# Antibody replacements against antibiotic biosynthesis monooxygenase

The target was antibiotic biosynthesis monooxygenase: MFLLVAHFRDDRPDGAAGTGEPEVPSPAELLAAAPECRWLRYARSTEDVRRRVLVAEFGTAADYRAALSPFHVRESVVPWLSTADVAWTGLSEVLLSADGGSVDRHVPTVDPDGG

The starting antibody Fv, numbered sequentially along each chain, was: VH: EVQLQQSGPELVQPGASVKISCKTSGYTFTKSYMHWVKQSHGKSLEWIGGINTVTGKPSYKQSFKDKATLTVDKSSSTAYMELNSLTSEDSAVYYCATDDTAYWGQGTLVTVSA VL: DILLTQSPAILSVSPGERVSFSCRASQSFLQLIHWFQQRINGSPRLLIEYVDKLQSGIPSRFSGSGSGTDFTLTINSVESEDIADYYCQQYFGISLTFGSGTKLEIK

Here is the predicted structure of the unmutated complex.
């Protein structure tokens, strides 16, 4: 069980009359539609409307890579993810999950120092 | 059996143009992108651009946008790359590759005489 | 832009040794790394797609691993036919980025 977490700063001018720009970027909608994406949240900071966060869950790291592999997804989603704040963005393995009082602990499967 | 068959080697003079073909077989040509890649002698691979084989819309690396022109012929399942205004720096092997990069042409050597 | 840094430039090993090739990506969340073999006068040959998925027809002595920004191609027991240049590659949308390559030599 893996989470993609990506942080963005939306520098679009606020208050520009007639901009018409969508609140949710179309790459986020494309990623949300991927069969390998279990769920996705794209959120706006309650403290600064320009700060955005994406959180999405995949079953495996391979599922995450499969979600990005179709050409129409790679064309828009990969460049969009590349604009994220590198210091706060990455793929993480879930160690603890909870749903409605049901708590699950997960044994790590990825060892970056394995050898 | 997927095959990408490229046109033969070219020996050309500076300032000339060359058009390289990449004829495909054994898969559905109109799936995604066909890529073109340059490899100068003793150097790494460099992406030139790719072309949407459904719409015919090309995309280029910025350094090649005035050098290369990518086209496709859907009826013959063939991709083309034209290189214009050739200089000695354009002497290289040029490859076509499928979008998944699993299949590559045999390469086309272009030599621009000094 | 995405940069792929390969090191070292040359690996020199004896037959039967385990060898590993290093590829470092400039961005930690992109894990769209492919590995290629190119023998002298040959076209690139895809070995590993998407970090760790072995291509059909590639010997099982080849494996891929990595996460974050650090990716590795491994040959468990090097054979003489493995003498080649090895490249990593990543997608950036529809564009491709290649590493500078690592040459494998047999002592």
């Amino acid at each position: 069980m893996f989470l993609l977490v990506a942080h963005f700063r939306d520098d679009r001018p606020d208050g520009a009359a007639g901009t018409g720009e969508p609140e949710v970027p179309s790459p986020a909608e494309l990623l949300a539609a991927a069969p390998e994406c279990r769920w996705l949240r794209y959120a706006r900071s309650t403290e600064d409307v320009r700060r955005r966060v994406l959180v999405a869950e995949f079953g495996t790291a391979a599922d995450y890579r499969a979600a990005l592999s179709p050409f129409h997804v790679r064309e828009s989603v990969v460049p969009w993810l590349s604009t994220a704040d590198v210091a706060w963005t990455g793929l993480s393995e879930v160690l603890l999950s909870a749903d409605g009082g049901s708590v699950d602990r997960h044994v790590p499967t990825v060892d970056p120092d394995g050898g | 059996e997927v095959q990408l068959q490229q046109s033969g080697p070219e020996l050309v003079q500076p300032g000339a143009s060359v058009k390289i073909s990449c004829k495909t077989s054994g898969y559905t040509f109109t799936k995604s992108y066909m890529h073109w890649v340059k490899q100068s002698h003793g150097k790494s691979l460099e992406w030139i651009g790719g072309i949407n084989t459904v719409t015919g819309k090309p995309s280029y690396k910025q350094s090649f946008k005035d050098k290369a022109t990518l086209t496709v012929d859907k009826s013959s399942s063939t991709a083309y790359m034209e290189l214009n205004s050739l200089t000695s720096e354009d002497s290289a092997v040029y490859y076509c590759a499928t979008d998944d990069t699993a299949y590559w042409g045999q390469g086309t050597l272009v030599t621009v005489s000094a | 832009d995405i940069l792929l840094t390969q090191s070292p430039a040359i690996l020199s090993v004896s037959p039967g040794e385990r060898v590993s090739f290093s590829c470092r990506a400039s961005q930690s969340f992109l894990q769209l790394i492919h590995w290629f073999q190119q023998r002298i006068n040959g076209s690139p040959r895809l070995l590993i797609e998407y970090v760790d998925k072995l291509q059909s027809g590639i010997p099982s002595r080849f494996s891929g691993s990595g996460s974050g920004t650090d990716f590795t191609l491994t040959i468990n027991s090097v054979e003489s036919e493995d003498i080649a240049d090895y490249y990593c590659q990543q997608y950036f949308g529809i564009s491709l980025t290649f590493g500078s390559g690592t040459k494998l030599e047999i002592k």

All structures and binding effects described here came from computation, and none was observed in an experiment.

## VH Y33R/VL G93Y

In the starting design, the first parent, VH Y33 rested against target F71, and VL G93 made a backbone hydrogen bond to target R74. Replacing both was expected to hurt binding, so the parent stayed. The mutant had no reliable pose. Losing an aromatic contact or crowding the glycine's site could have been responsible.

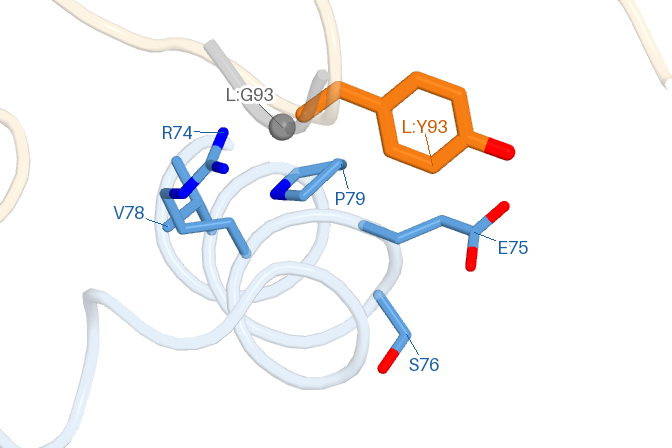
VL G93Y, laid onto the parent's pose near target R74, E75, V78 and P79, with the old side chain gray, the new one orange and target residues blue. Dashes in these pictures mark polar contacts in a single prediction; the text counts only contacts that most of the models share.

## VL L32A/V51R

VL L32 packed against target R65 and L68, and VL V51 also touched that arginine. This pair was expected to hurt and was dropped. No dependable pose emerged. Alanine offers little packing surface, and a new arginine might repel target R65, but the two effects could not be separated.

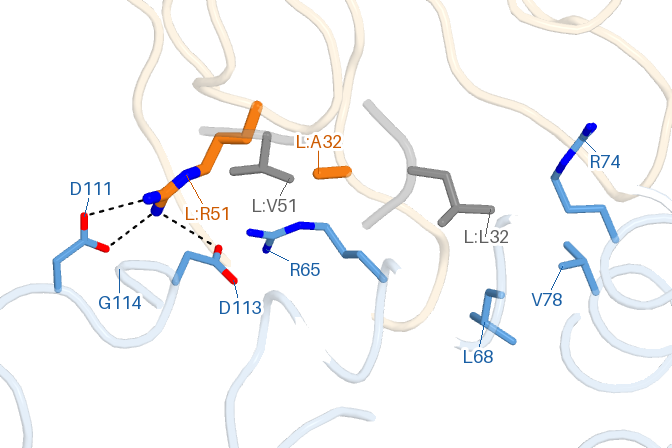
VL L32A/V51R with target R65, L68, R74 and V78.

## VL Y91L/I94T

VL Y91 lay against target R74, and VL I94 against target F71 and E75. The smaller side chains were expected to help, and the mutant became the parent. Both kept their partners, while VL F92 gained contact with target V78. The loop may have fitted better with less bulk, though neither replacement could be credited alone.

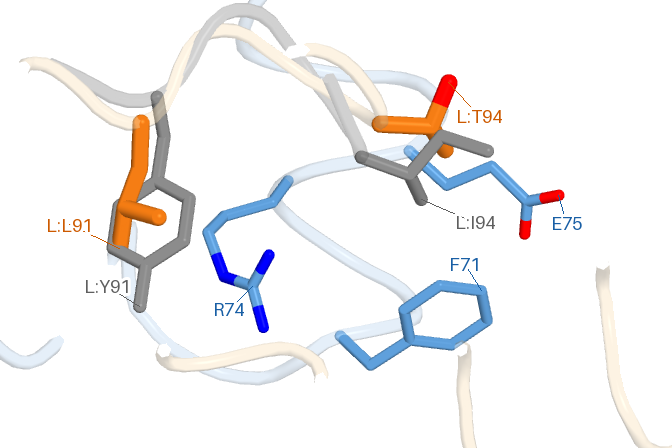
VL Y91L/I94T with target F71, R74 and E75.

## VL L32I

In this parent, VL L32 reached target R65, L68 and R74. Its isomer was expected to hurt, and leucine stayed. Isoleucine only grazed target L68, and VL Q31 lost its hydrogen bond to target R65, although VL F29 picked up target V86. Isoleucine branches closer to the backbone, so shape probably mattered here beyond hydrophobicity.

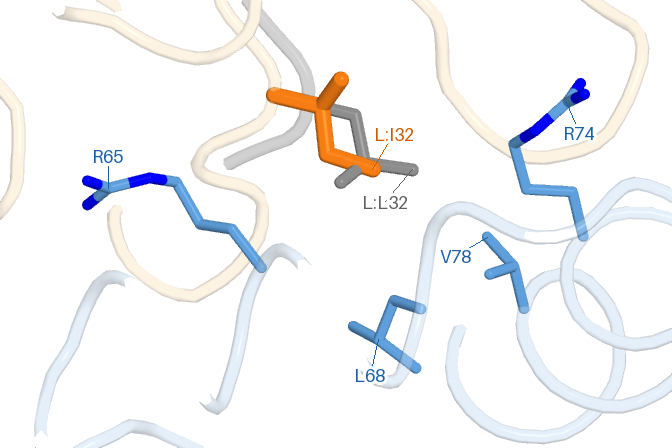
VL L32I with target R65, L68, R74 and V78.

## VL Y50L

VL Y50 made a backbone hydrogen bond to target R65 and leaned on target S69. Leucine was expected to help and entered the parent. It kept both contacts and packed against target R65, while VH D99 gained contact with target F71. A smaller side chain may have settled more easily against this helix, and the backbone bond did not require tyrosine.

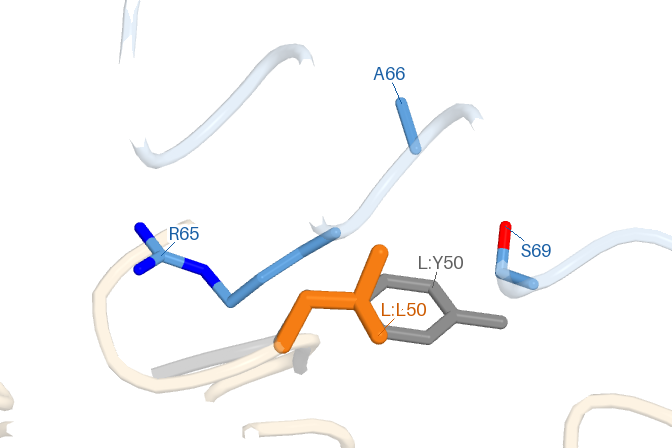
VL Y50L with target R65, A66 and S69.

## VL L30I/Q31E

VL L30 touched target V78 and L81, while VL Q31 packed against target R65 and hydrogen-bonded to it. Together the replacements were expected to help, making this the new parent. Isoleucine kept the same partners, glutamate formed a salt bridge with target R65, and VL F29 gained contact with target G90. Charge pairing was the likeliest reason, though it was not tested alone.

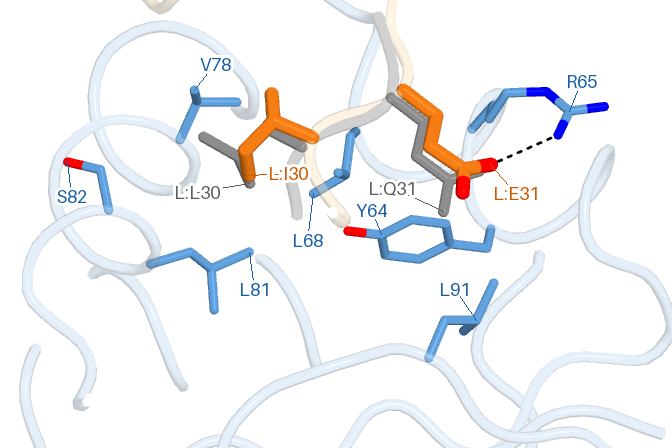
VL L30I/Q31E with target R65, V78 and L81.

## VH K31D/VL F92N

VH K31 had no stable contact with the target, whereas VL F92 covered target V78 and S82. Predicted binding hardly moved, and the parent was kept. The aspartate found no steady partner, and the asparagine only brushed target V78. The aromatic ring apparently contributed less than its contacts suggested.

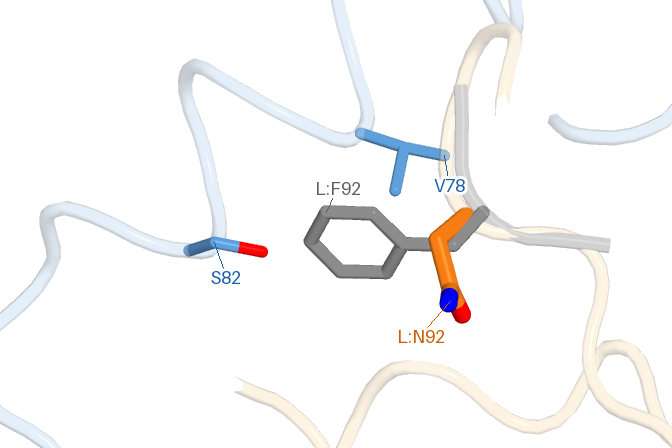
VL F92N with target V78 and S82.

## VL L32D

VL L32 now sat among target R65, L68, S69 and R74. Aspartate was expected to hurt and was not adopted. It formed a salt bridge with target R74 but gave up leucine's packing, and VL F29 lost target G90. Burying a charge means stripping away its water, and one salt bridge probably could not repay both that cost and the lost packing.

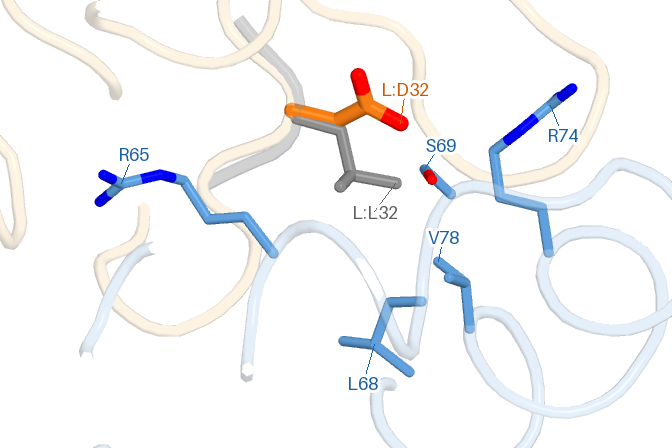
VL L32D with target R65, L68, S69 and R74.

## VL E31I/L32D

VL E31 held a salt bridge to target R65, beside the four target residues packed against VL L32. This mutant was expected to hurt greatly and was discarded. Both new residues scarcely reached target R65. VL L50 also lost its packing there, and VL T94 lost target F71. The loss exceeded that of VL L32D alone, suggesting that the glutamate mattered.

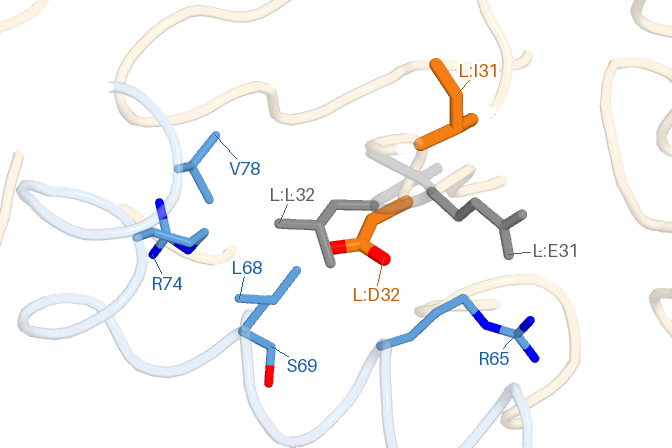
VL E31I/L32D with target R65, L68, S69 and R74.

## VH K31D/V54S

Neither VH K31 nor VH V54 touched the target consistently. The replacements were expected to make little difference, and the parent stood. The new residues made no lasting contacts either, so their charge and polarity presumably had little to act on.

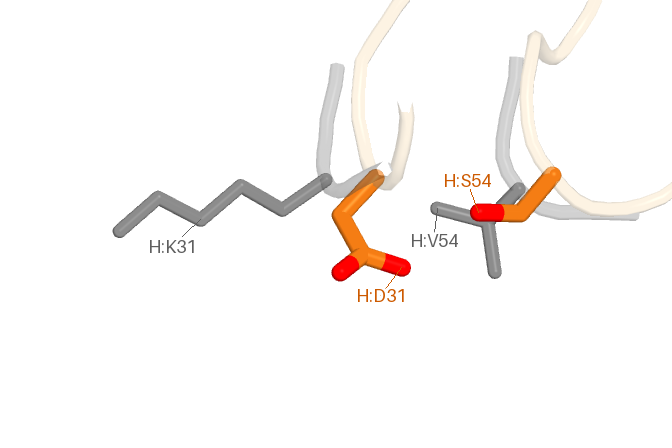
VH K31D/V54S, with no target residue close enough to draw.

## VH T55N/VL F92N

VH T55 lacked a steady partner, and VL F92 lay over target V78 and S82. The prediction was essentially unchanged, so neither replacement was kept. VH N55 made no stable contact, and VL N92 just skimmed target V78. Again the phenylalanine seemed dispensable.

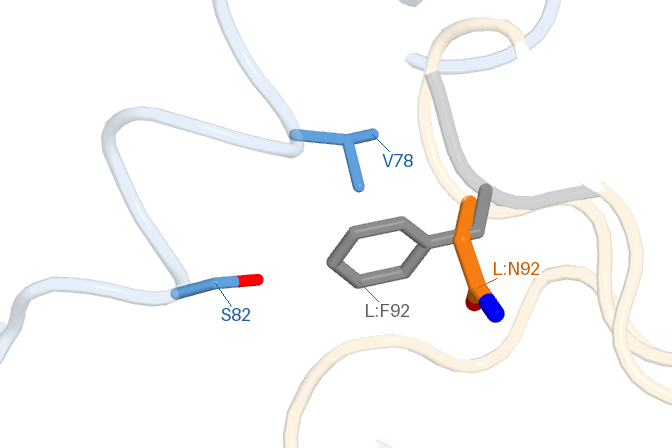
VL F92N with target V78 and S82.

## VH D99R/VL F29L

VH D99 formed a salt bridge with target R74 and touched target F71. VL F29 packed against target L81, T89 and G90, with a backbone hydrogen bond to target Y64. Changing both was expected to hurt, and the parent remained.

The pose shifted: VH R99 lay against target P79, VL L29 had no lasting contact, and VL I30 lost target L81. Reversing the charge opposite an arginine or removing the ring could each have unseated the antibody.

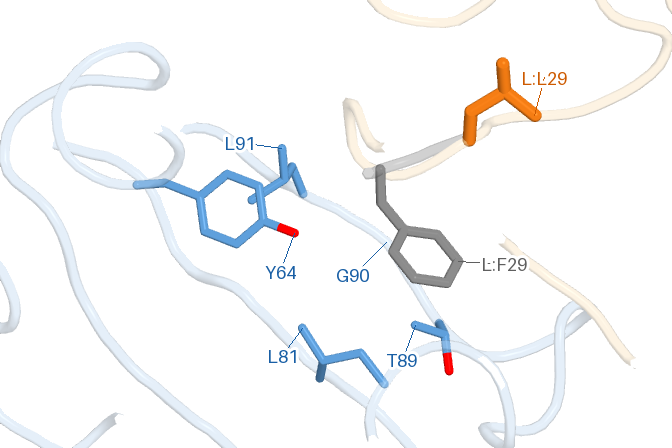
VL F29L with target Y64, L81, T89 and G90.

## VH N52D

VH N52 made only a glancing contact with target F71. Aspartate was expected neither to help nor to hurt appreciably, and was not carried forward. It touched target F71 just as lightly, and its charge gained no salt bridge.

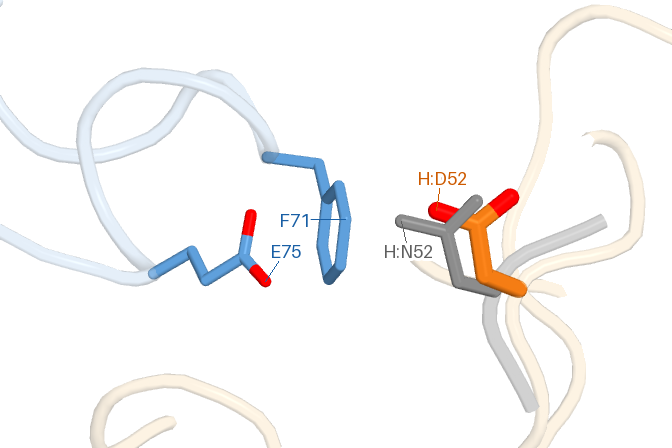
VH N52D with target F71 and E75.

## VL I30M/G93M

VL I30 packed against target V78 and L81, and VL G93 bonded to target R74 through its backbone. The two methionines were expected to hurt severely and were rejected. Both kept the old contacts, with VL M30 adding target L68 and VL M93 adding target V78 and P79. However, VL F29 lost target T89 and VL F92 lost target S82. The added bulk may have displaced neighbours, though the contacts did not fully explain so large a loss.

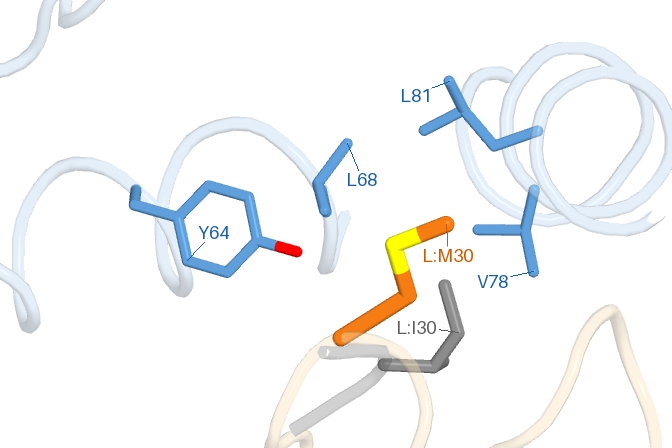
VL I30M with target L68, V78 and L81.

## VL F92L

VL F92, which contacted target V78 and S82, was here replaced alone. Leucine left predicted binding about level, and the parent was retained. It made only faint contact with target V78, supporting the inference that this position did not need a ring.

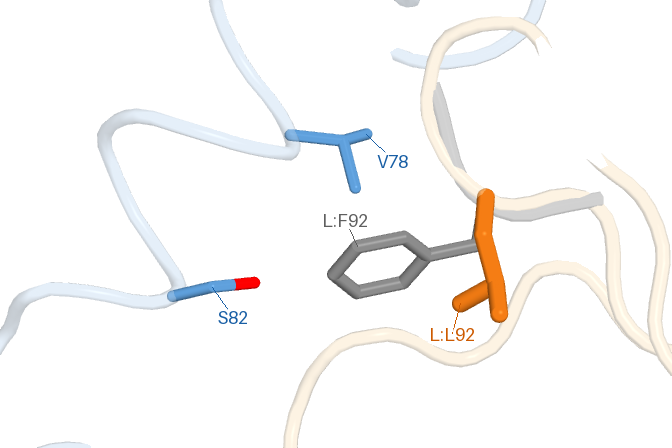
VL F92L with target V78 and S82.

## VL L32H/L50R

VL L32 touched target R65, L68, S69 and R74, while VL L50 packed on target R65 and S69 and made a backbone hydrogen bond to the former. No clear change in binding was expected, so the parent stayed.

All those contacts survived. The histidine added a hydrogen bond to the backbone of target R65, the arginine reached target A66, and VH N52 hydrogen-bonded to target E75. Preserved packing may explain why these polar residues were tolerated, although opposing effects could have cancelled.

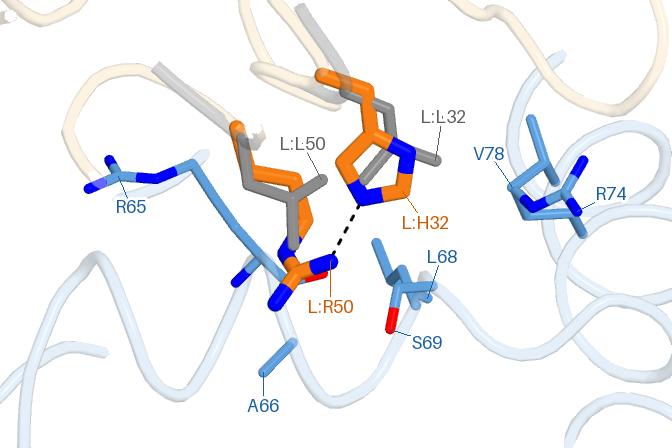
VL L32H/L50R with target R65, A66, L68, S69 and R74.

## VL L32F/L91V

VL L32 and VL L91 both packed against target R74, the former also meeting target R65, L68 and S69. This combination was expected to hurt a great deal and was set aside. Both positions kept their partners, but VL F29 lost target G90 and VL I30 lost target L81. The larger ring or the shorter valine may have disturbed the fit, but the contacts gave only a partial explanation.

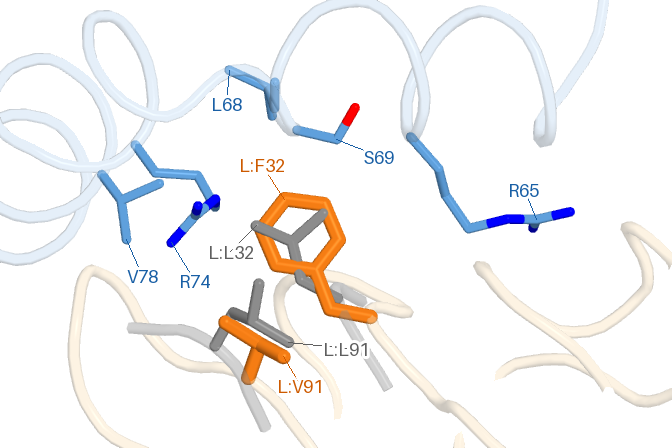
VL L32F/L91V with target R65, L68, S69 and R74.

## VL E31Q/L50Y

VL E31 formed its salt bridge with target R65, and VL L50 contacted target R65 and S69. Restoring the starting residues was expected to hurt, so the parent was kept. Glutamine made a hydrogen bond in place of the salt bridge, while tyrosine made the same contacts as leucine. This fitted a benefit from the charge, although tyrosine's bulk may also have contributed.

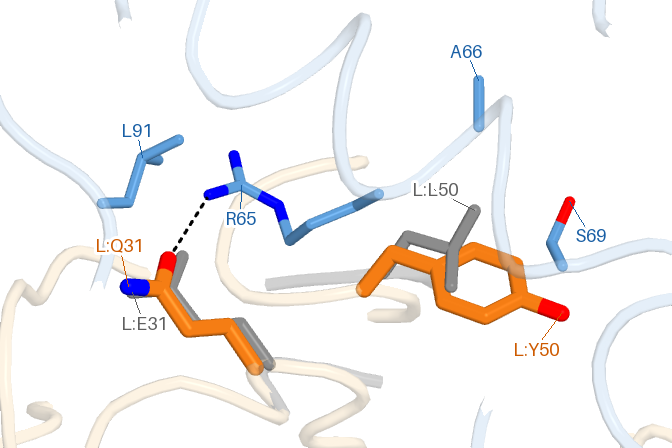
VL E31Q/L50Y with target R65, A66 and S69.

## The resulting design

The best design carried VL L30I/Q31E/Y50L/Y91L/I94T with VH unchanged. It was predicted to bind far better than the start, with moderate confidence in the modelled interface.

Its sequence was: VH: EVQLQQSGPELVQPGASVKISCKTSGYTFTKSYMHWVKQSHGKSLEWIGGINTVTGKPSYKQSFKDKATLTVDKSSSTAYMELNSLTSEDSAVYYCATDDTAYWGQGTLVTVSA VL: DILLTQSPAILSVSPGERVSFSCRASQSFIELIHWFQQRINGSPRLLIELVDKLQSGIPSRFSGSGSGTDFTLTINSVESEDIADYYCQQLFGTSLTFGSGTKLEIK

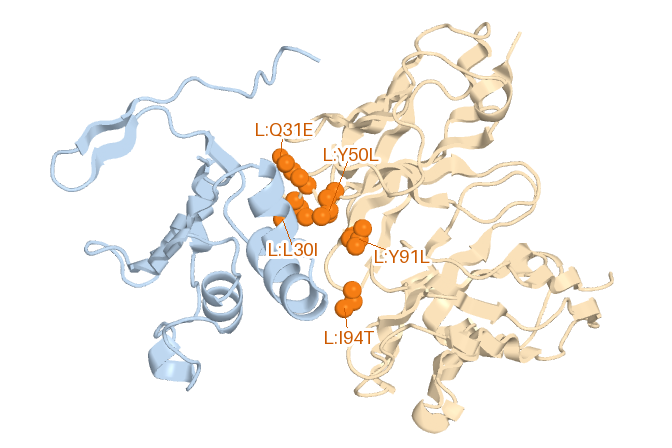
The whole final complex, with the target pale blue, the antibody pale orange and side chains that differ from the start as orange spheres.

## What this target wants from a binder

The predictions favored acidic partners for two target arginines: VL E31 and VL D52 for R65, and VH D99 for R74. Between the arginines, they favored leucine at VL 32, where histidine was tolerated alongside VL L50R.

Around this centre, the favored design placed VL F29 against target L81, T89 and G90, VL I30 against target V78 and L81, and VH Y33 against target F71. Modest side chains suited the rest: leucine at VL 50 and VL 91, threonine at VL 94, and glycine at VL 93. Several of these preferences rested only on paired replacements.

The predictions argued against isoleucine or aspartate at VL 32. Less directly, they disfavored alanine or phenylalanine there, bulk at VL 93, and removing the acids that faced the arginines. Replacements at VL 92 and at VH 31, 52, 54 and 55 offered little. Overall, the predictions favored matching charge and shape over simply adding contacts.